# Fitting a nanobody to a DUF721 surface

How can a binder cover oily side chains when charged ones sit right beside them? Burying hydrocarbon is generally favorable, but stripping water from a charge is costly unless a partner replaces it. That is the problem at this mostly helical site on a DUF721 domain-containing protein from a Saprospirales bacterium. Every structure and binding effect here is computed, and none is measured.

Target sequence: MFHKKYNDRKISEVLDEFIQKNKRIQIHHELKLIQDAWKSEMGDMINGYTSKFFIKHGKLEITLTSAPLRAELSMSKPKVIKLLNEKIGYHIIKEIVLR

Starting nanobody: QVQLQESGGGLVQAGGSLRLSCAASGSIFRFYTFGWYRQAPGKEREFVAGITSDGSTDYADSVKGRFTISRDNAKNTVYLQMNSLKPEDTAVYYCAVAVGFGGGYRLSGEGYYDYWGQGTQVTVSS

Folding the sequences together gives this model.
Amino acid sequence: MFHKKYNDRKISEVLDEFIQKNKRIQIHHELKLIQDAWKSEMGDMINGYTSKFFIKHGKLEITLTSAPLRAELSMSKPKVIKLLNEKIGYHIIKEIVLR
Amino acid sequence: QVQLQESGGGLVQAGGSLRLSCAASGSIFRFYTFGWYRQAPGKEREFVAGITSDGSTDYADSVKGRFTISRDNAKNTVYLQMNSLKPEDTAVYYCAVAVGFGGGYRLSGEGYYDYWGQGTQVTVSS
């Protein structure tokens, strides 16, 4: 139990560190869900051309190693968002950027 | 943009066979998922068969064991081999294509296909 006044800043620092750690855990969990949904919805061939996932504030960035595939999927972003969110079961993804 | 051209339709006697072809444009054919649908006069369009980019297939119960879907990535063509044809198979057959279908669960999902061909008539006489 903490009860010192100047420890209010120390307690605030510990709480902030705890919140930031939990945010990193949540992001990691969301990425796992997204990666599993991507493999399931897109299949092994398209997944094999996918090298990186990143998400922040509902903006999913996906790195593809095929420029023609990237161009084709860019024309179908709303469909991709719908398919992934349906597979995940949550509305995690609001926007997709294909790199 | 994907351009689709169906061919191979025609008139055939009951019990006969017919092979439909769907030629697709584009250099990324291997990433496409294809479906065959059919529509008889006065009826709703219905799923017939589908094939994913990785070769997984699904069929409507009414055609299982009689129809076979296949793909030839070198020729950018999908085939529907139709055997033991019945008068109730008479319909306009449509080829449909989408990028990004991975599992067979969505092959019968009409709303997931992005581009549709003009259709080819199959008529099975009794």

Numbering runs sequentially along each chain, without an antibody scheme. Each round changes the nanobody and is compared with the current lead, initially the starting design.

## CDR1 and contacts in the other loops

Problem, round 1: Does binding get better or worse with Y32W+Y112D?

Solution: Much worse, the prediction says. In the lead, Y32 in CDR1 grazes target E72, while Y112 in CDR3 rests against target K79 and L83 and hydrogen-bonds to K79 through its backbone. The variant has no reliable pose. Trading a ring for a charge beside leucine may be costly, but the tryptophan could also be responsible.

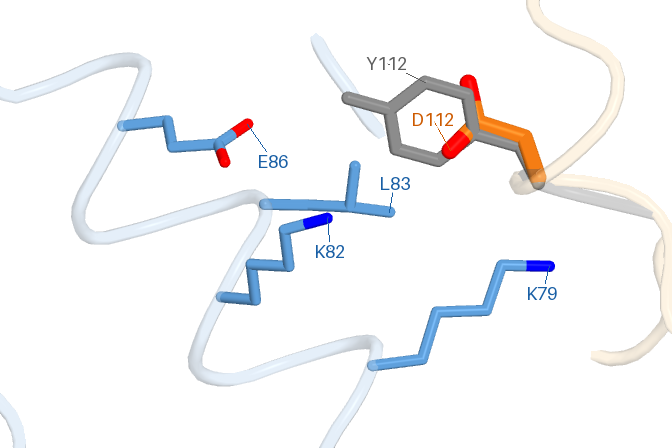
Y112D, overlaid on the lead's pose near target K79, K82, L83 and E86, with the old side chain gray, the new one orange and target residues blue. Each close-up shows one of several predicted models, with close polar atoms joined by dashes; only those that persist from model to model count as bonds in the text.

Problem, round 2: Is this binder improved by R30K+D58N?

Solution: It appears so in the model, and this becomes the current lead. In CDR1, K30 keeps arginine's hydrogen bond to target Y49, though contact with target M45 drops away here. CDR2 position 58 has no lasting contact either way, while binder D54 gains a hydrogen bond to the target's D44 backbone. Neither change can take sole credit.

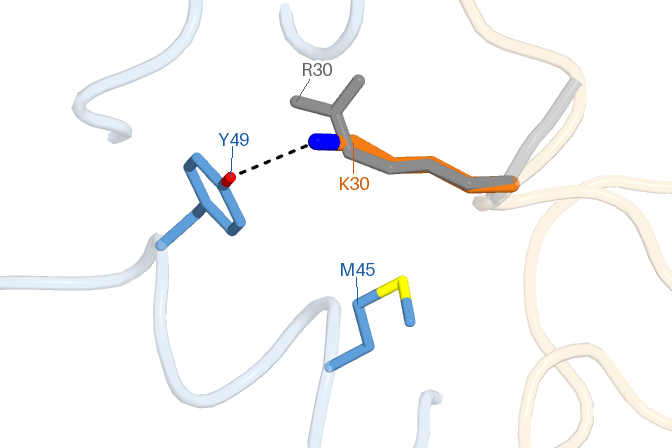
R30K beside target M45 and Y49.

## CDR3 and the target's charges

Problem, round 3: Should D114R be considered a gain-of-binding variant?

Solution: No, it is predicted to lose binding. D114 in CDR3 forms a salt bridge with target K79. Arginine instead lies against target M75 and hydrogen-bonds to its backbone, and binder G111 gains a backbone bond to K79. These additions apparently cannot repay the loss of an opposite charge beside the lysine.

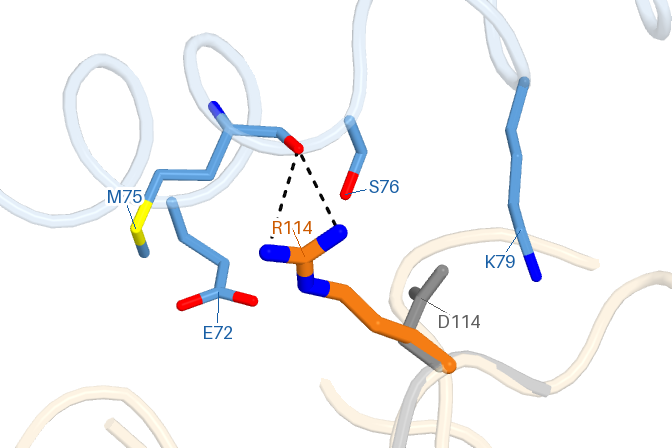
D114R with target E72, M75, S76 and K79.

Problem, round 4: Which way does binding move with F101W+R106F?

Solution: Down, according to the model. Both sit in CDR3. Position 101 only brushes target E41 and M42 with either ring. R106, however, forms salt bridges with target E41 and E86 and leans on L83, whereas phenylalanine holds no lasting contact. Binder Y112 also loses its bond to target K79. The missing charge is a plausible cause, though it is not isolated.

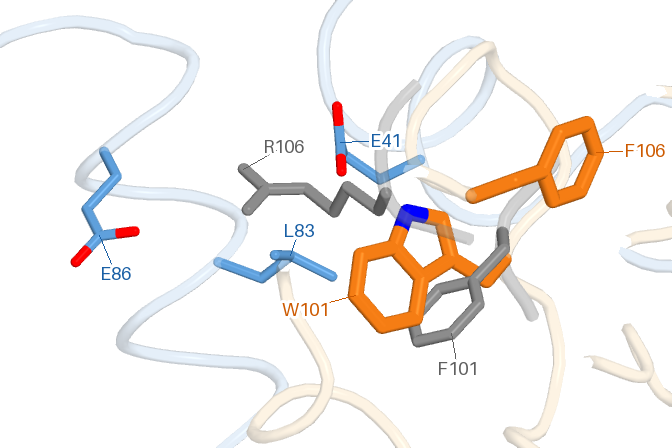
F101W+R106F near target E41, L83 and E86.

Problem, round 5: Does G102F+R106A improve the binder?

Solution: It appears not; predicted binding worsens. In CDR3, F102 keeps glycine's backbone bond to target E41 and adds packing against E41 and M42. But A106 loses arginine's contacts, and binder Y105 loses its hydrogen bond to E41. The added packing seems a poor trade for these polar partners.

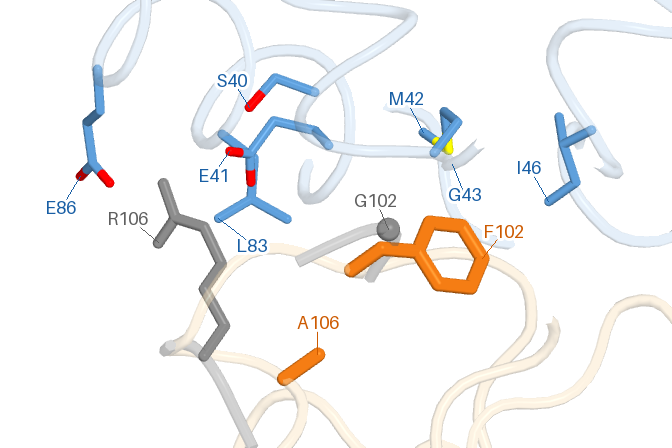
G102F+R106A with target E41, M42, L83 and E86.

Problem, round 6: Does V99G+D114H count as a gain-of-binding variant?

Solution: No, the predicted loss is large. In the lead's CDR3, V99 nestles against target E72 and L73, and D114 pairs with target K79. The variant cannot be placed confidently. Glycine removes the packing side chain and histidine removes the negative charge, so either or both could matter.

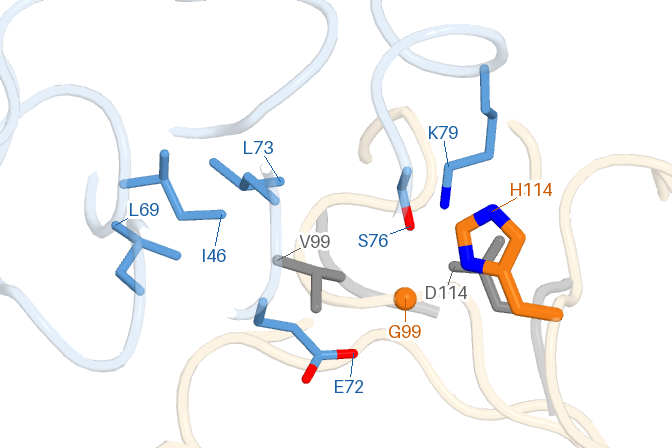
V99G+D114H, overlaid on the lead's pose near target E72, L73 and K79.

## Around the three loops

Problem, round 7: Is binding better or worse with S53R+D54L?

Solution: Far worse, by prediction. In CDR2, S53 skims target M45, and D54 hydrogen-bonds to the target's D44 backbone despite the nearby like charge. No dependable pose emerges for the variant. Leucine's side chain cannot hydrogen-bond, and arginine may be too bulky.

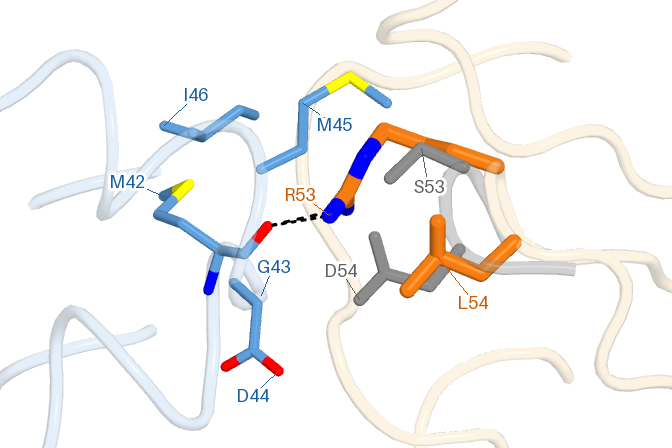
S53R+D54L near target G43, D44 and M45.

Problem, round 8: Is the binder improved by G102Y+Y105W?

Solution: Apparently not; modelled binding weakens. In CDR3, the G102 backbone and Y105 both hydrogen-bond to target E41. Afterwards Y102 only grazes E41, and W105 has no consistent contact. Since F102 kept the backbone bond earlier, a ring at 102 does not by itself explain the loss.

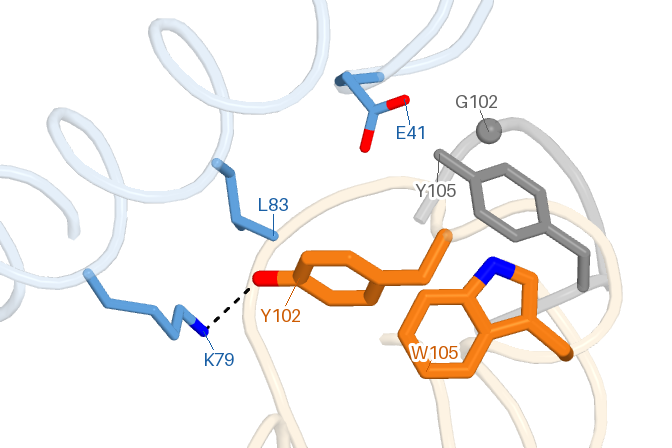
G102Y+Y105W near target E41, K79 and L83, with the earlier binder overlaid on the variant's pose.

Problem, round 9: Should Y32Q be considered a gain-of-binding variant?

Solution: Yes, it is predicted to gain binding and becomes the current lead. Y32 in CDR1 lies against target E72, while glutamine makes no persistent contact. The contacts do not explain the gain. Perhaps a flexible polar side chain suits the glutamate's surroundings better than a ring.

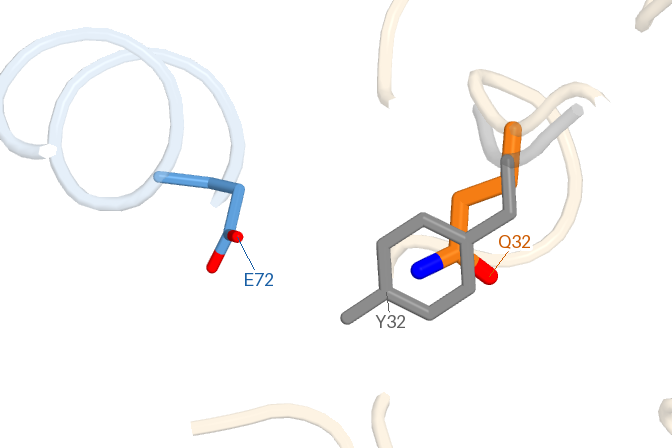
Y32Q beside target E72.

Problem, round 10: Does binding get better or worse with K30R+N58D?

Solution: Most likely neither, in the model, so the lead stays. K30 in CDR1 now touches target M45 and Y49 and hydrogen-bonds to Y49; arginine keeps only the M45 contact. CDR2 position 58 still has no steady partner, and binder D54 gains a bond to the target's M45 backbone. This reverses round 2 without a clear cost, so that benefit may depend on the surrounding sequence.

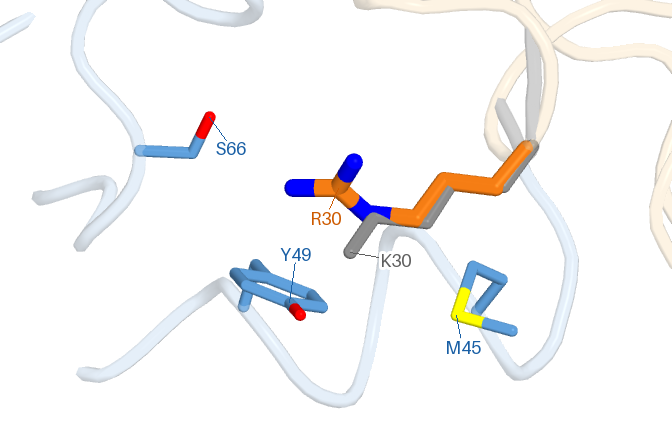
K30R with target M45, Y49 and S66.

Problem, round 11: Is this binder improved by T33S+F101L?

Solution: It appears so: predicted binding rises, and the pair joins the current lead. CDR1 position 33 makes no regular contact as threonine or serine. In CDR3, L101 keeps phenylalanine's backbone bond to target E41, while binder R106 stops packing against E41. No new contact accounts for the gain, though smaller side chains might help the loops settle.

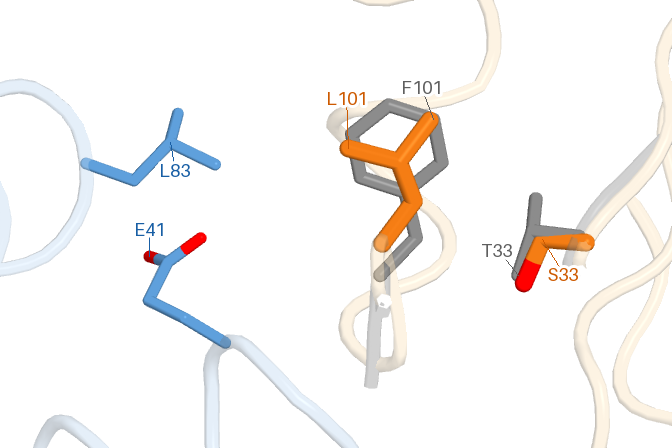
T33S+F101L with target E41 and L83.

## The target's M45 patch and its edges

Problem, round 12: Is F31Y+Y115W a gain-of-binding variant?

Solution: No, it loses heavily in the prediction. F31 in CDR1 sits among target M45, I46, Y49, S66 and L69. Tyrosine keeps most of that packing and hydrogen-bonds to S66. In CDR3, W115 gives up tyrosine's hydrogen bond to target E72 and scarcely reaches it. That lost bond, or a hydroxyl crowded into an oily patch, could be the cause.

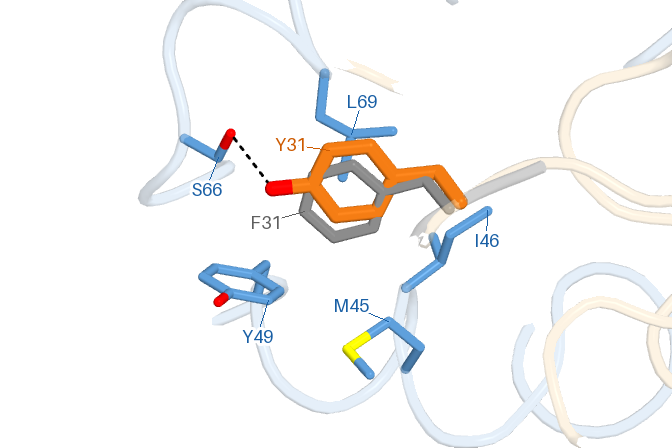
F31Y among target M45, I46, Y49, S66 and L69.

Problem, round 13: Does the D54Y variant bind the target more weakly or more tightly?

Solution: More weakly, the model suggests. D54 in CDR2 rests against target D44 and hydrogen-bonds to the backbone of D44 and M45. Tyrosine holds none of these contacts, though binder Y115 gains packing against target E72. A short hydrogen-bond acceptor seems to be worth more here than relief from the like charge.

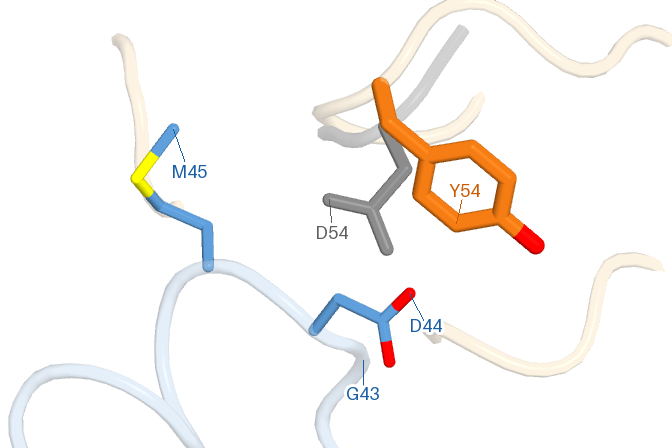
D54Y near target G43, D44 and M45.

Problem, round 14: Does K30E+G102S improve this binder?

Solution: It appears not; computed binding declines. In CDR1, glutamate loses lysine's hydrogen bond to target Y49 and only skirts M45 and Y49. In CDR3, S102 keeps the backbone bond to target E41. Binder Y112 also shifts, exchanging its bond to target K79 for one to E86. The charge reversal is a plausible cause, but the serine may contribute.

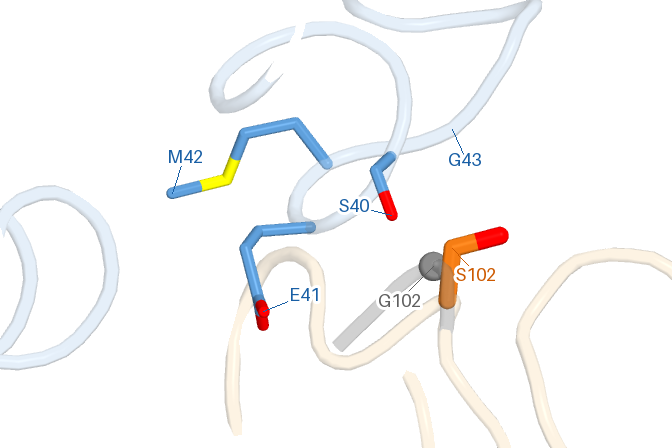
G102S with target S40, E41, M42 and G43.

Problem, round 15: Should I28A be considered a gain-of-binding variant?

Solution: No, predicted binding is about neutral, and the lead stays. I28 in CDR1 touches target P68 and E72, while alanine keeps only E72. Binder S27 takes up contact with P68, and binder Q32 hydrogen-bonds to E72 as Y115 lets go. The neighbors seem able to compensate.

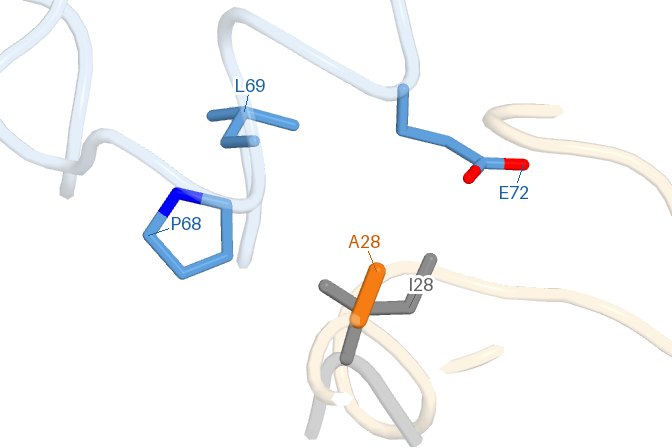
I28A near target P68, L69 and E72.

Problem, round 16: Does binding get better or worse with F31D?

Solution: Far worse, by the model's account. The CDR1 ring fills the patch around target M45, I46, Y49 and L69, and with aspartate no trustworthy pose is found. The likely reason is that a short, charged side chain neither fills this oily space nor tolerates burial there.

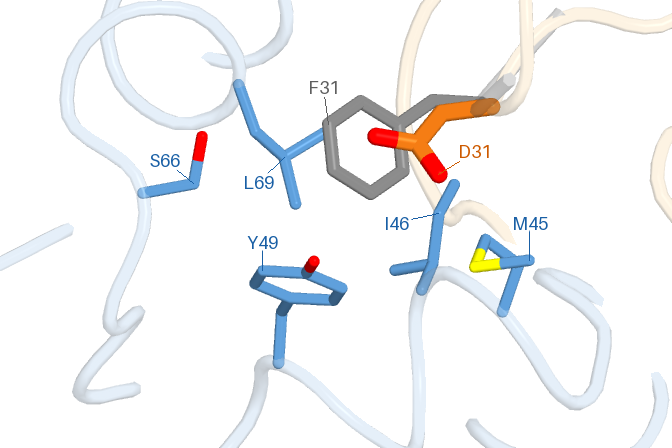
F31D, overlaid on the lead's pose among target M45, I46, Y49, S66 and L69.

## What the target wants

The best design carries R30K+Y32Q+T33S+D58N+F101L. It has a confidently modelled interface and is predicted to bind far better than the start.

Final nanobody: QVQLQESGGGLVQAGGSLRLSCAASGSIFKFQSFGWYRQAPGKEREFVAGITSDGSTNYADSVKGRFTISRDNAKNTVYLQMNSLKPEDTAVYYCAVAVGLGGGYRLSGEGYYDYWGQGTQVTVSS

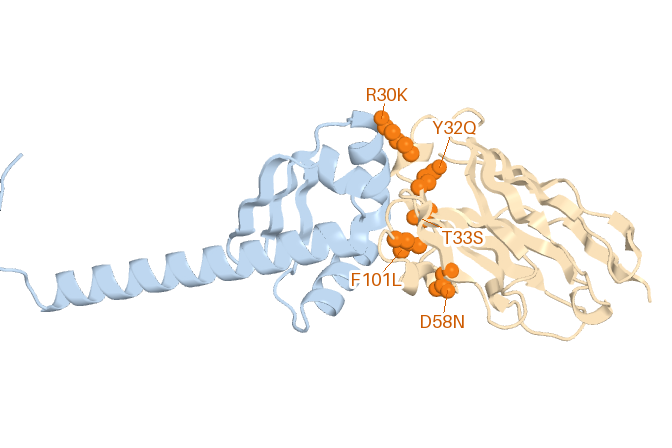
The whole final complex, with the target pale blue, the binder pale orange and side chains that differ from the start as orange spheres.

The predictions favor a hydrophobic ring at binder position 31, against target M45, I46, Y49 and L69, with polar partners around it. The best-isolated of these are D54, a short acceptor for the target's D44 and M45 backbone, and D114, an acid facing target K79.

On the weaker evidence of paired changes, they favor a long positive side chain at binder position 30, R106 between target E41 and E86, V99 against target L73, and Y112 against target L83. They also favor keeping the hydrogen bonds from the CDR3 backbone and Y105 to target E41. Binder position 32 does better with glutamine than tyrosine, S33 and L101 help as a pair, and position 28 tolerates alanine.

The predictions argue against a buried charge at binder position 31, a positive charge at 114 and a bulky ring at 54. They also discourage giving up a salt bridge or hydrogen bond just to add a larger side chain.